# Reading a minibinder interface on a RelE/ParE family toxin

The target is a bacterial RelE/ParE family toxin, the toxic partner in a type II toxin-antitoxin system.

Target sequence: MATVTLTPDAGEQLEALHNPVHARVLRLLVRLEQWPSVSGAKPLSGELAGRYRLRTGDYRVQFHVQGESVIVEKIGHRDKFYGE

Starting design, a helical minibinder of 93 residues: QVTEEELSRRELRRLSEIRRAFLRLAALAETLSPEELRAIDRRLTEAMRRARRLAQEARSEGIREGAAYVHRRLGLLQRYMRRVLREKERAQQ

A model of the two together, with the target as the first chain:
């Protein structure tokens, strides 16, 4: 079972969400505790190689893994998530 | 014959487990009654006091930083659940 940690930026992004998105993202964070047994996590490429993302509706959660920790780096709407 | 550092590590582990349990409750907050939300708020407040104490008192910087993180995350969960409680109370008026 993994420890899920949010960066300060990801924490602020989570707090800014409105329901039902906030609740949906919390459920994704609960699922991440089961890493690597998490369906729907896709590895990213290019400058984001080594990162993964999960999604719920139009929202995305980006993370990387360090040992037994899952570090959530970014939470946001798909339209602005990957730099553009 | 347990060292102070070992006791602090055990407390951090317990608080981390408590944080995960509150994360699960927060994920279900919209299904909870106002009475349940109030009970959870009291338990969150106590867990936050424990995390703050560990963040101030542990000898290891790593343990202090871990406890401070737990305190911040519990605080964010508490603020969210208080919003849900307020919304439920308004819907009853």

The site on the target combines an N-terminal strand, Thr3 to Leu6, with the helical surface that follows it. Pro8, Gly11 and Glu15 lie in one helical stretch, Leu17 and Asn19 in a loop, and His22, Leu26, Arg27, Val30 and Glu33 in the next helix.

All structures and binding effects described here come from computation, and none has been measured. Each mutant is made from, and compared with, the best design so far, which I call the template.

## 1. R83W

Replacing Arg83 in the binder's third helix with tryptophan is predicted to impair binding. The mutation trades a flexible, positive side chain for a large aromatic one. Neither the starting design nor this mutant can be placed reliably on the target, so there are no contacts to explain the result. Arg83 stays.

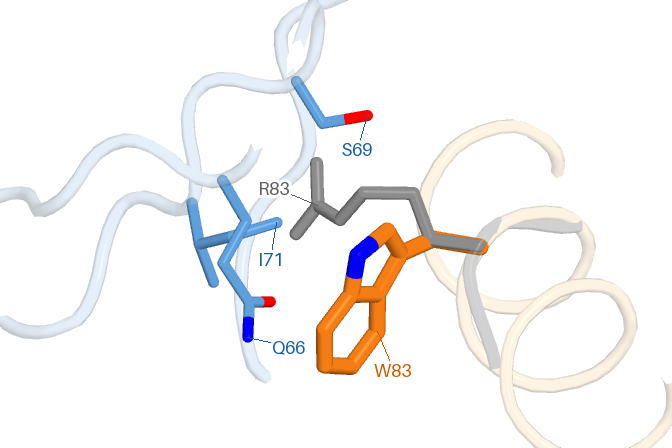
R83W near target Gln66, Ser69 and Ile71, with the old binder laid onto the new pose; in the close-ups the old side chain is gray, the new one orange and target residues blue. Only one of the repeated predictions is pictured each time, with dashes for its possible hydrogen bonds; a bond that most other predictions lack is treated as absent in the text.

## 2. R20L

The R20L mutant, changed in the binder's first helix, is predicted to bind worse. Leucine suits a helix, but it puts a branched hydrocarbon where there was a charge. The binding mode is uncertain both before and after, which leaves the cause open, and the template is unchanged.

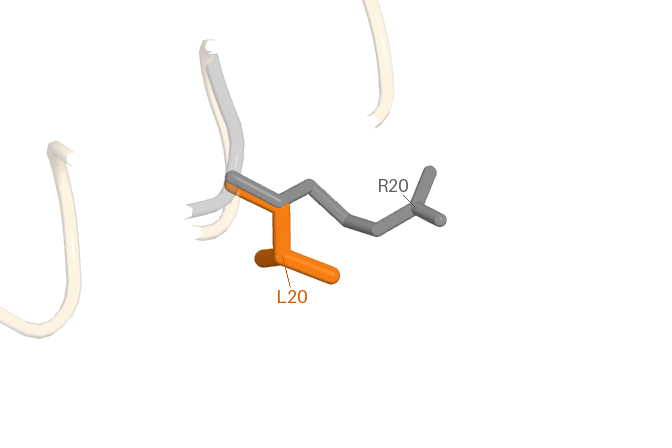
R20L with the old binder laid onto the new pose and no target residue near enough to draw.

## 3. L77P

Proline in place of the binder's Leu77, in helix 3, is expected to hurt. Again, neither version has a dependable position on the target. General chemistry suggests a reason: proline lacks the backbone NH that a helix uses for hydrogen bonding, so it may bend or weaken this one. The leucine is retained.

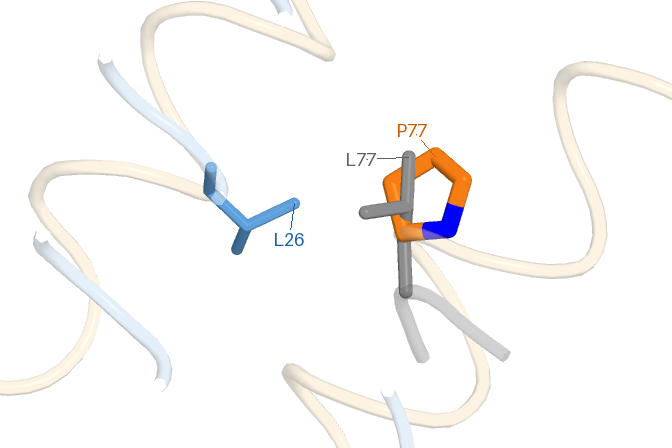
L77P, shown with target Leu26.

## 4. A27Q

A27Q, in helix 1 of the binder, is disfavored by the calculation. A methyl group becomes a longer, polar side chain that needs more room and hydrogen-bond partners. Without a trustworthy model of either complex, I cannot say whether those needs matter here. The template keeps Ala27.

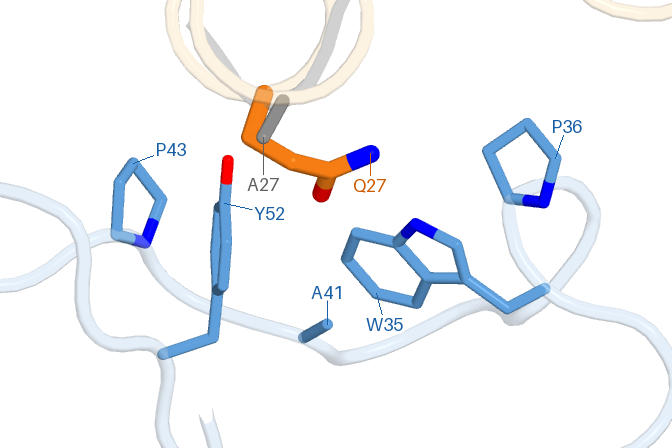
A27Q with target Trp35, Pro36, Ala41, Pro43 and Tyr52, the old binder superimposed on the new pose.

## 5. Y80L

Changing the binder's Tyr80 to leucine in helix 3 is predicted to destabilize the complex. The position stays hydrophobic but gives up an aromatic ring and a hydroxyl group. Both designs dock ambiguously, so the loss cannot be traced to a particular contact, and the mutation is dropped.

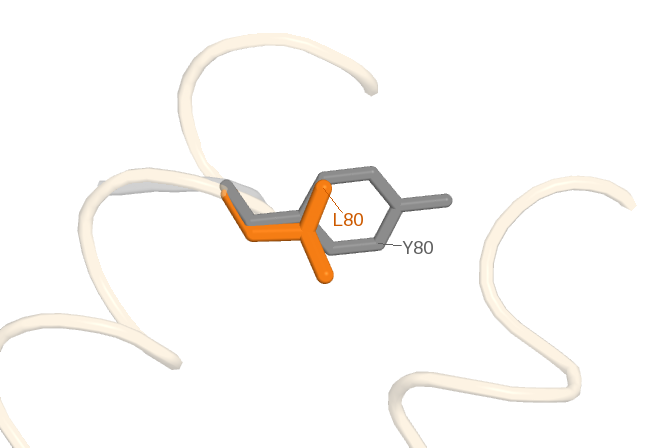
Y80L with the old binder superimposed on the new pose and no target residue within drawing range.

## 6. L28E

L28E puts a glutamate into the binder's first helix and is predicted to improve binding. Where the leucine version has no well-defined binding mode, the mutant settles onto the target, with its Glu28 forming a salt bridge to target Arg27.

A reasonable inference is that this charge pair helps fix the orientation of the helix, since a carboxylate can complement arginine in a way leucine cannot. L28E becomes the template.

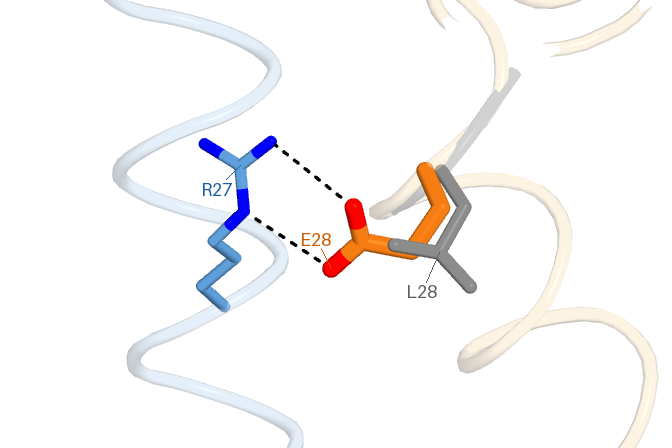
L28E, shown with target Arg27.

## 7. R79T

With threonine replacing Arg79 in helix 3, the binder is predicted to bind worse. In the template, Arg79 lies against target Glu15 and forms a salt bridge with it. Thr79 makes no lasting contact with the target, and the hydrogen bond from binder Arg83 to the backbone of target Leu17 also disappears.

Threonine probably lacks both the reach and the charge for this job, and its effect seems to spread a turn along the helix. Arg79 stays.

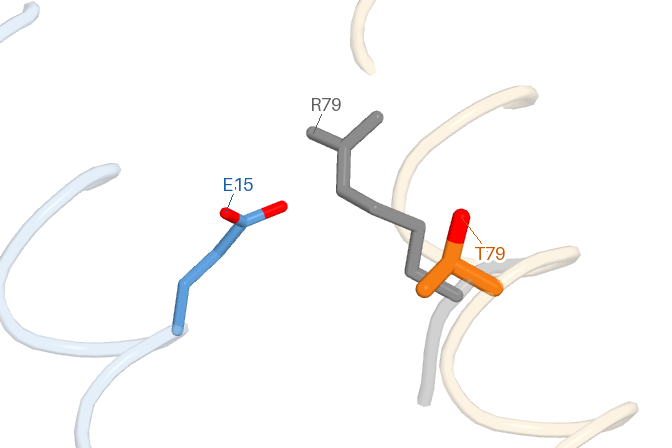
R79T, shown with target Glu15.

## 8. Y69W

Y69W, an aromatic swap in the binder's third helix, is predicted to impair binding severely. Binder Tyr69 rests against target Thr5 and hydrogen-bonds to the backbone of target Val4 and Leu6. With tryptophan, the binder no longer has a reliable placement.

A tyrosine hydroxyl can both donate and accept hydrogen bonds, which suits the exposed edge of a strand. Tryptophan's ring NH can only donate, and its wider ring may also fit poorly. The template keeps its tyrosine.

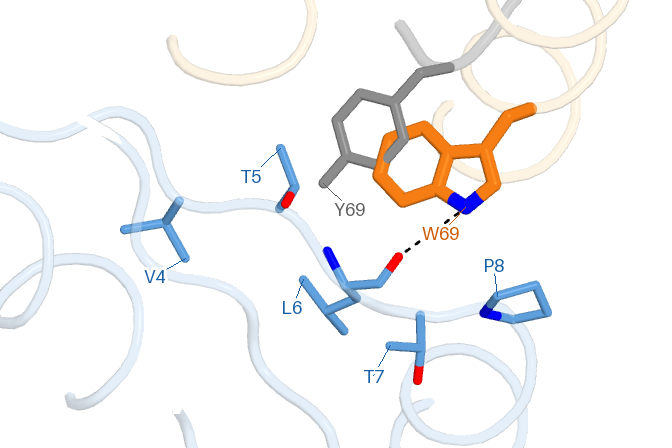
Y69W beside the target segment from Val4 to Pro8.

## 9. E30L

Leucine at position 30 of the binder, in helix 1, is strongly disfavored by the calculation. The template's Glu30 hydrogen-bonds to Asn19 in the target's loop, whereas the mutant has no clear binding mode. Leucine's side chain cannot accept a hydrogen bond, so a lost polar match is a plausible contributor. The mutation is not kept.

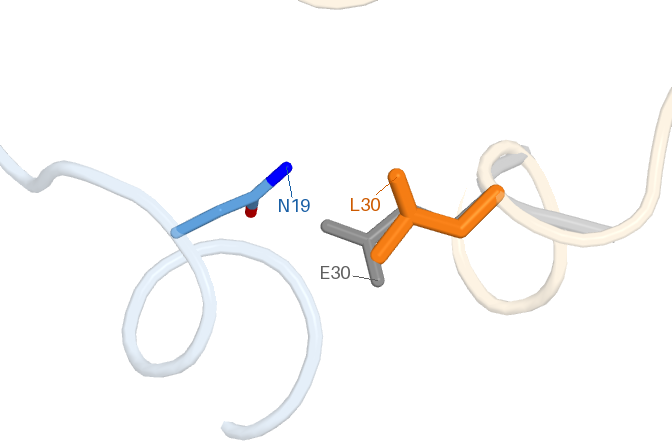
E30L with target Asn19, the mutant laid onto the template's pose.

## 10. E30R

Reversing the charge at the same binder position with E30R is expected to hurt a great deal. The template's arrangement, with Glu30 bonded to target Asn19, again gives way to an uncertain one.

Arginine is polar, so polarity alone is evidently not enough. Taken with the leucine result, this suggests that the position prefers a hydrogen-bond acceptor, a negative charge or both. Glu30 remains.

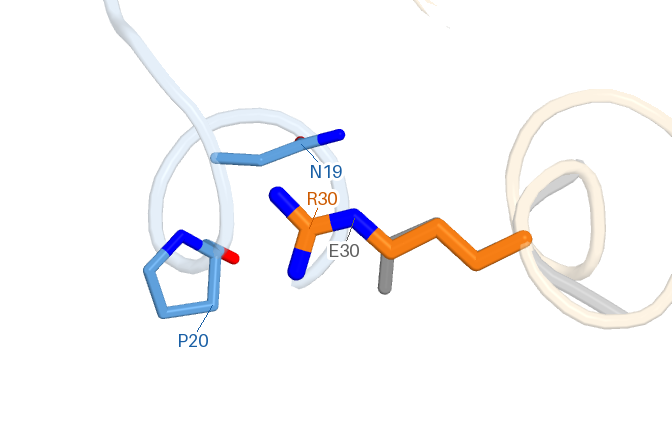
E30R with target Asn19 and Pro20, the mutant laid onto the template's pose.

## 11. A27M

The helix 1 mutant A27M is predicted to bind far worse. Binder Ala27 nestles against target Leu26 and Arg27, and its backbone hydrogen-bonds to that arginine. The methionine version cannot be docked with any certainty.

More hydrophobic surface beside a leucine can look attractive, but the helices seem to approach so closely here that a longer side chain would push them apart. Alanine is retained.

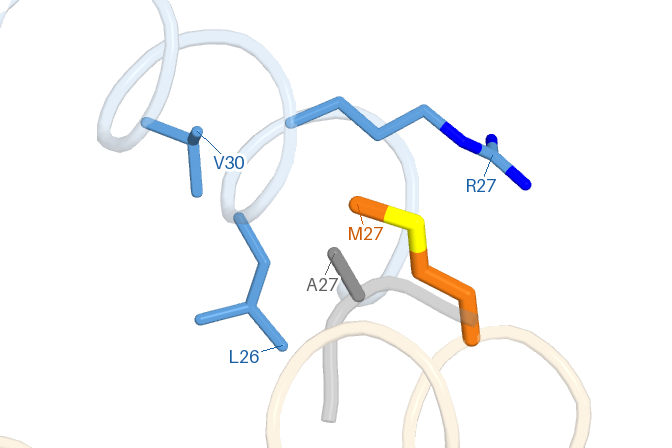
A27M, shown with target Leu26, Arg27 and Val30.

## 12. R20A

Trimming the binder's Arg20 to alanine in helix 1 is predicted to stabilize the complex. The arginine leans on target Glu33, without a salt bridge, while the alanine only grazes it. Over in helix 3, binder Leu76 gains contact with target Gly11 and Leu14.

Removing bulk may let the whole binder seat itself better. That would fit the poor result for the larger leucine in mutant 2, although that comparison uses a different template. R20A is carried forward alongside L28E.

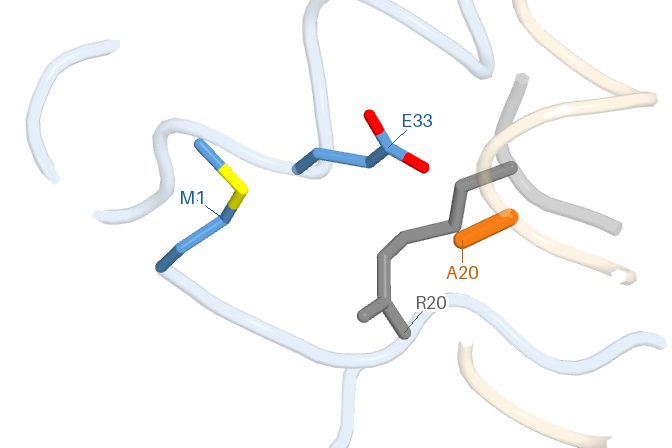
R20A, shown with target Met1 and Glu33.

## 13. A27W

A27W places the largest side chain at the binder's position 27 and is predicted to destabilize the complex greatly. Ala27 in the template still sits against target Leu26 and Arg27, and with tryptophan no dependable arrangement emerges.

Glutamine, methionine and tryptophan differ widely in chemistry, yet each fares worse than alanine. Size is the likeliest common cause, and the template stays as it is.

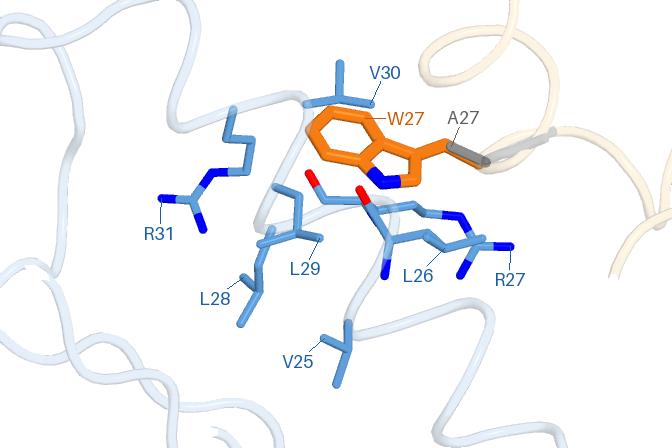
A27W against target residues Val25 to Arg31, the mutant superimposed on the template's pose.

## 14. R73T

R73T, in the binder's third helix, is predicted to improve binding by a large margin. The local contacts do not explain it: Arg73 only brushes target Leu6, and Thr73 has no persistent partner in this model.

Elsewhere, binder Arg79 gains packing against target Glu15, and binder Arg83 gains hydrogen bonds to target Asn19 and the backbone of Glu15. In exchange, binder Glu30 and Tyr80 lose their hydrogen bonds to target Asn19, and binder Leu76 leaves target Leu14. My inference is that removing a long, underused side chain lets helix 3 resettle. The result also hints that Glu30 matters for more than its hydrogen bond. R73T joins the template.

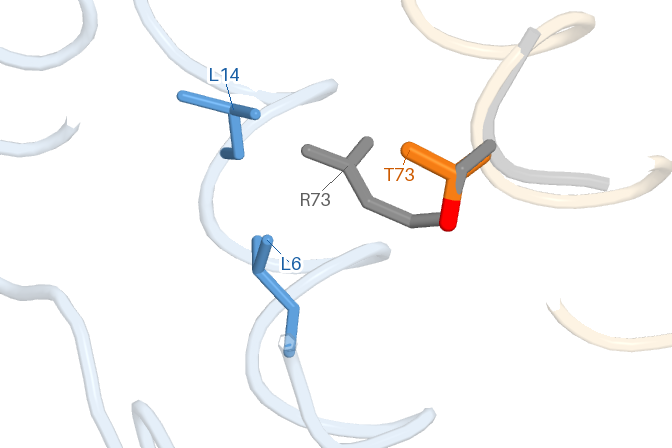
R73T, shown with target Leu6 and Leu14.

## 15. R83Y

Tyrosine in place of the binder's Arg83, in helix 3, is expected to hurt badly. In the template, this arginine hydrogen-bonds to target Asn19 and to the backbone of target Glu15 and Leu17. The mutant's position on the target is unresolved.

Arginine can offer several donors to the carbonyls exposed where a helix runs into a loop. A stiff aromatic side chain probably cannot reproduce that pattern, which is also consistent with R83W. Arg83 is kept.

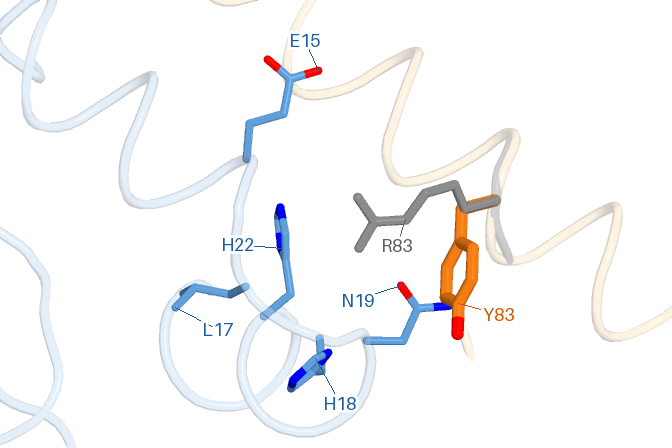
R83Y with target Glu15, Leu17, His18, Asn19 and His22, the mutant laid onto the template's pose.

## 16. R19N

The R19N mutant, altered in helix 1, is predicted to bind better. Both the old arginine and the new asparagine hydrogen-bond to the backbone of target Val4, but the asparagine also sits against target Thr3. Binder Ser16 now meets Thr3 as well, and binder Leu23 gains contact with target Val4 and Glu33.

The shorter side chain may draw helix 1 closer to the strand while preserving the backbone bond. That apparently outweighs the losses in helix 3, where Arg79 gives up its packing against target Glu15 and Arg83 its hydrogen bond to target Asn19. R19N is carried forward.

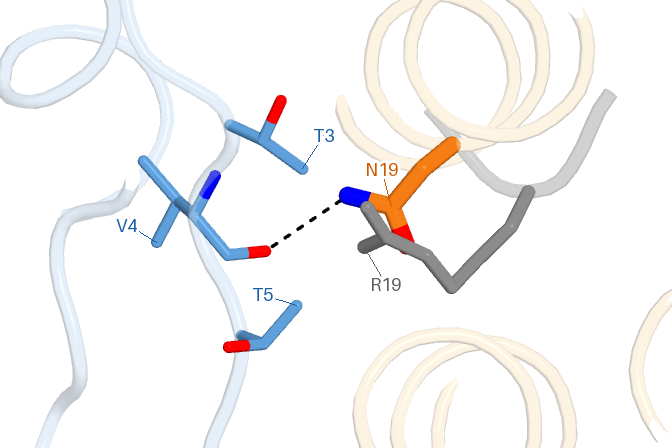
R19N beside target Thr3, Val4 and Thr5.

## 17. V70I

V70I, in helix 3 of the binder, leaves predicted binding about the same. Val70 makes only glancing contact with target Thr3 and Thr5, while isoleucine reaches far enough to rest against Thr3. The position seems to tolerate an extra carbon without profiting from it, so the template keeps valine.

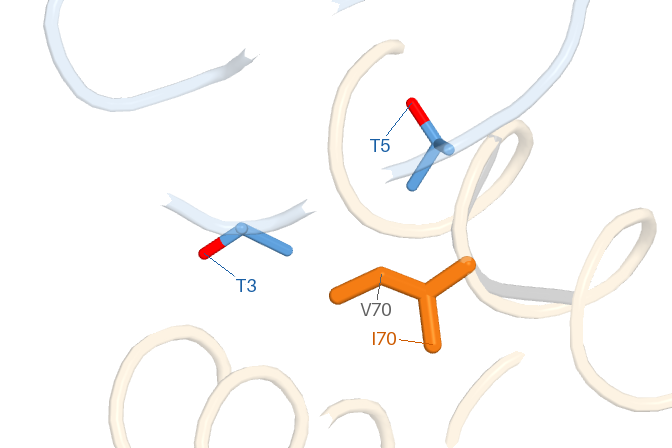
V70I, shown with target Thr3 and Thr5.

## 18. R24N

Asparagine for the binder's Arg24, in helix 1, is expected neither to help nor to hurt appreciably. Both side chains lie against target Val30, and a hydrogen bond to target Glu33 replaces the arginine's salt bridge to it. A neutral polar partner therefore appears to serve about as well as a charged one. With no clear gain, Arg24 stays.

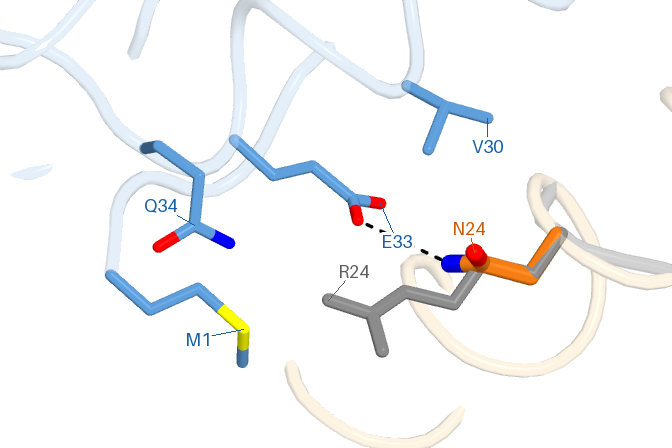
R24N, shown with target Met1, Val30, Glu33 and Gln34.

## What this target wants from a binder

The best design of the series is R19N/R20A/L28E/R73T. It is predicted to bind far better than the start, and its modelled interface is well defined.

Final sequence: QVTEEELSRRELRRLSEINAAFLRLAAEAETLSPEELRAIDRRLTEAMRRARRLAQEARSEGIREGAAYVHRTLGLLQRYMRRVLREKERAQQ

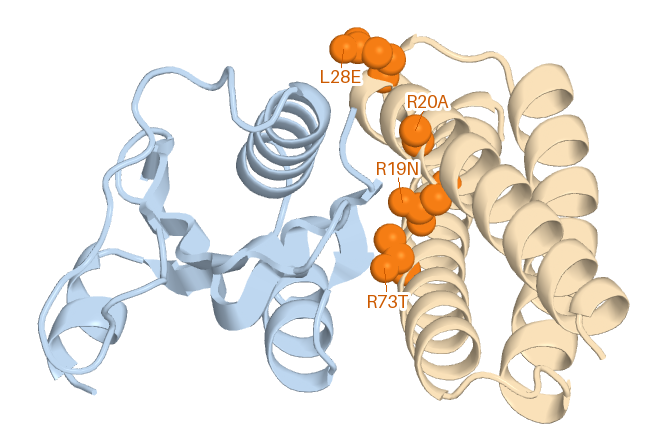
The whole final complex, with the target in pale blue, the binder in pale orange and the side chains that differ from the start as orange spheres.

The predictions favor a binder that spans the target's strand and helices with its first and third helices. In helix 1, short polar residues suit the strand: binder Ser16 hydrogen-bonds to target Thr3, and binder Asn19 to the backbone of target Val4. Binder Leu23 supplies nonpolar packing against target Val4, Leu29 and Val30, while the small Ala27 fits against target Leu26 and Arg27. Glutamate is favored at binder position 28, where it pairs with target Arg27 when introduced, although that bridge is not among the final model's contacts. It is also favored at position 30, which is once more bonded to target Asn19. Binder position 24 accepts arginine or asparagine opposite target Glu33.

In helix 3 of the final model, binder Tyr69 lies against target Thr5, Leu6, Thr7 and Ile71, and it is now binder Thr73 that hydrogen-bonds to the Leu6 backbone. Binder Arg72 covers target Pro8, and binder Leu76 fits against target Leu6, Gly11 and Glu15. Binder Tyr80 combines packing against target His22 and Leu26 with a hydrogen bond to target Asn19. The calculations favor arginine at binder position 79, for a salt bridge to target Glu15, and at 83, for the backbone of target Leu17.

On the binder, the predictions argue against enlarging Ala27, putting proline in the middle of helix 3, swapping Tyr69 for tryptophan or Tyr80 for leucine, and giving up Glu30, Arg79 or Arg83. They favor keeping arginine where its reach and polar tip are needed, and using smaller residues at positions 19, 20 and 73, where less bulk appears to let the rest of the interface fit better.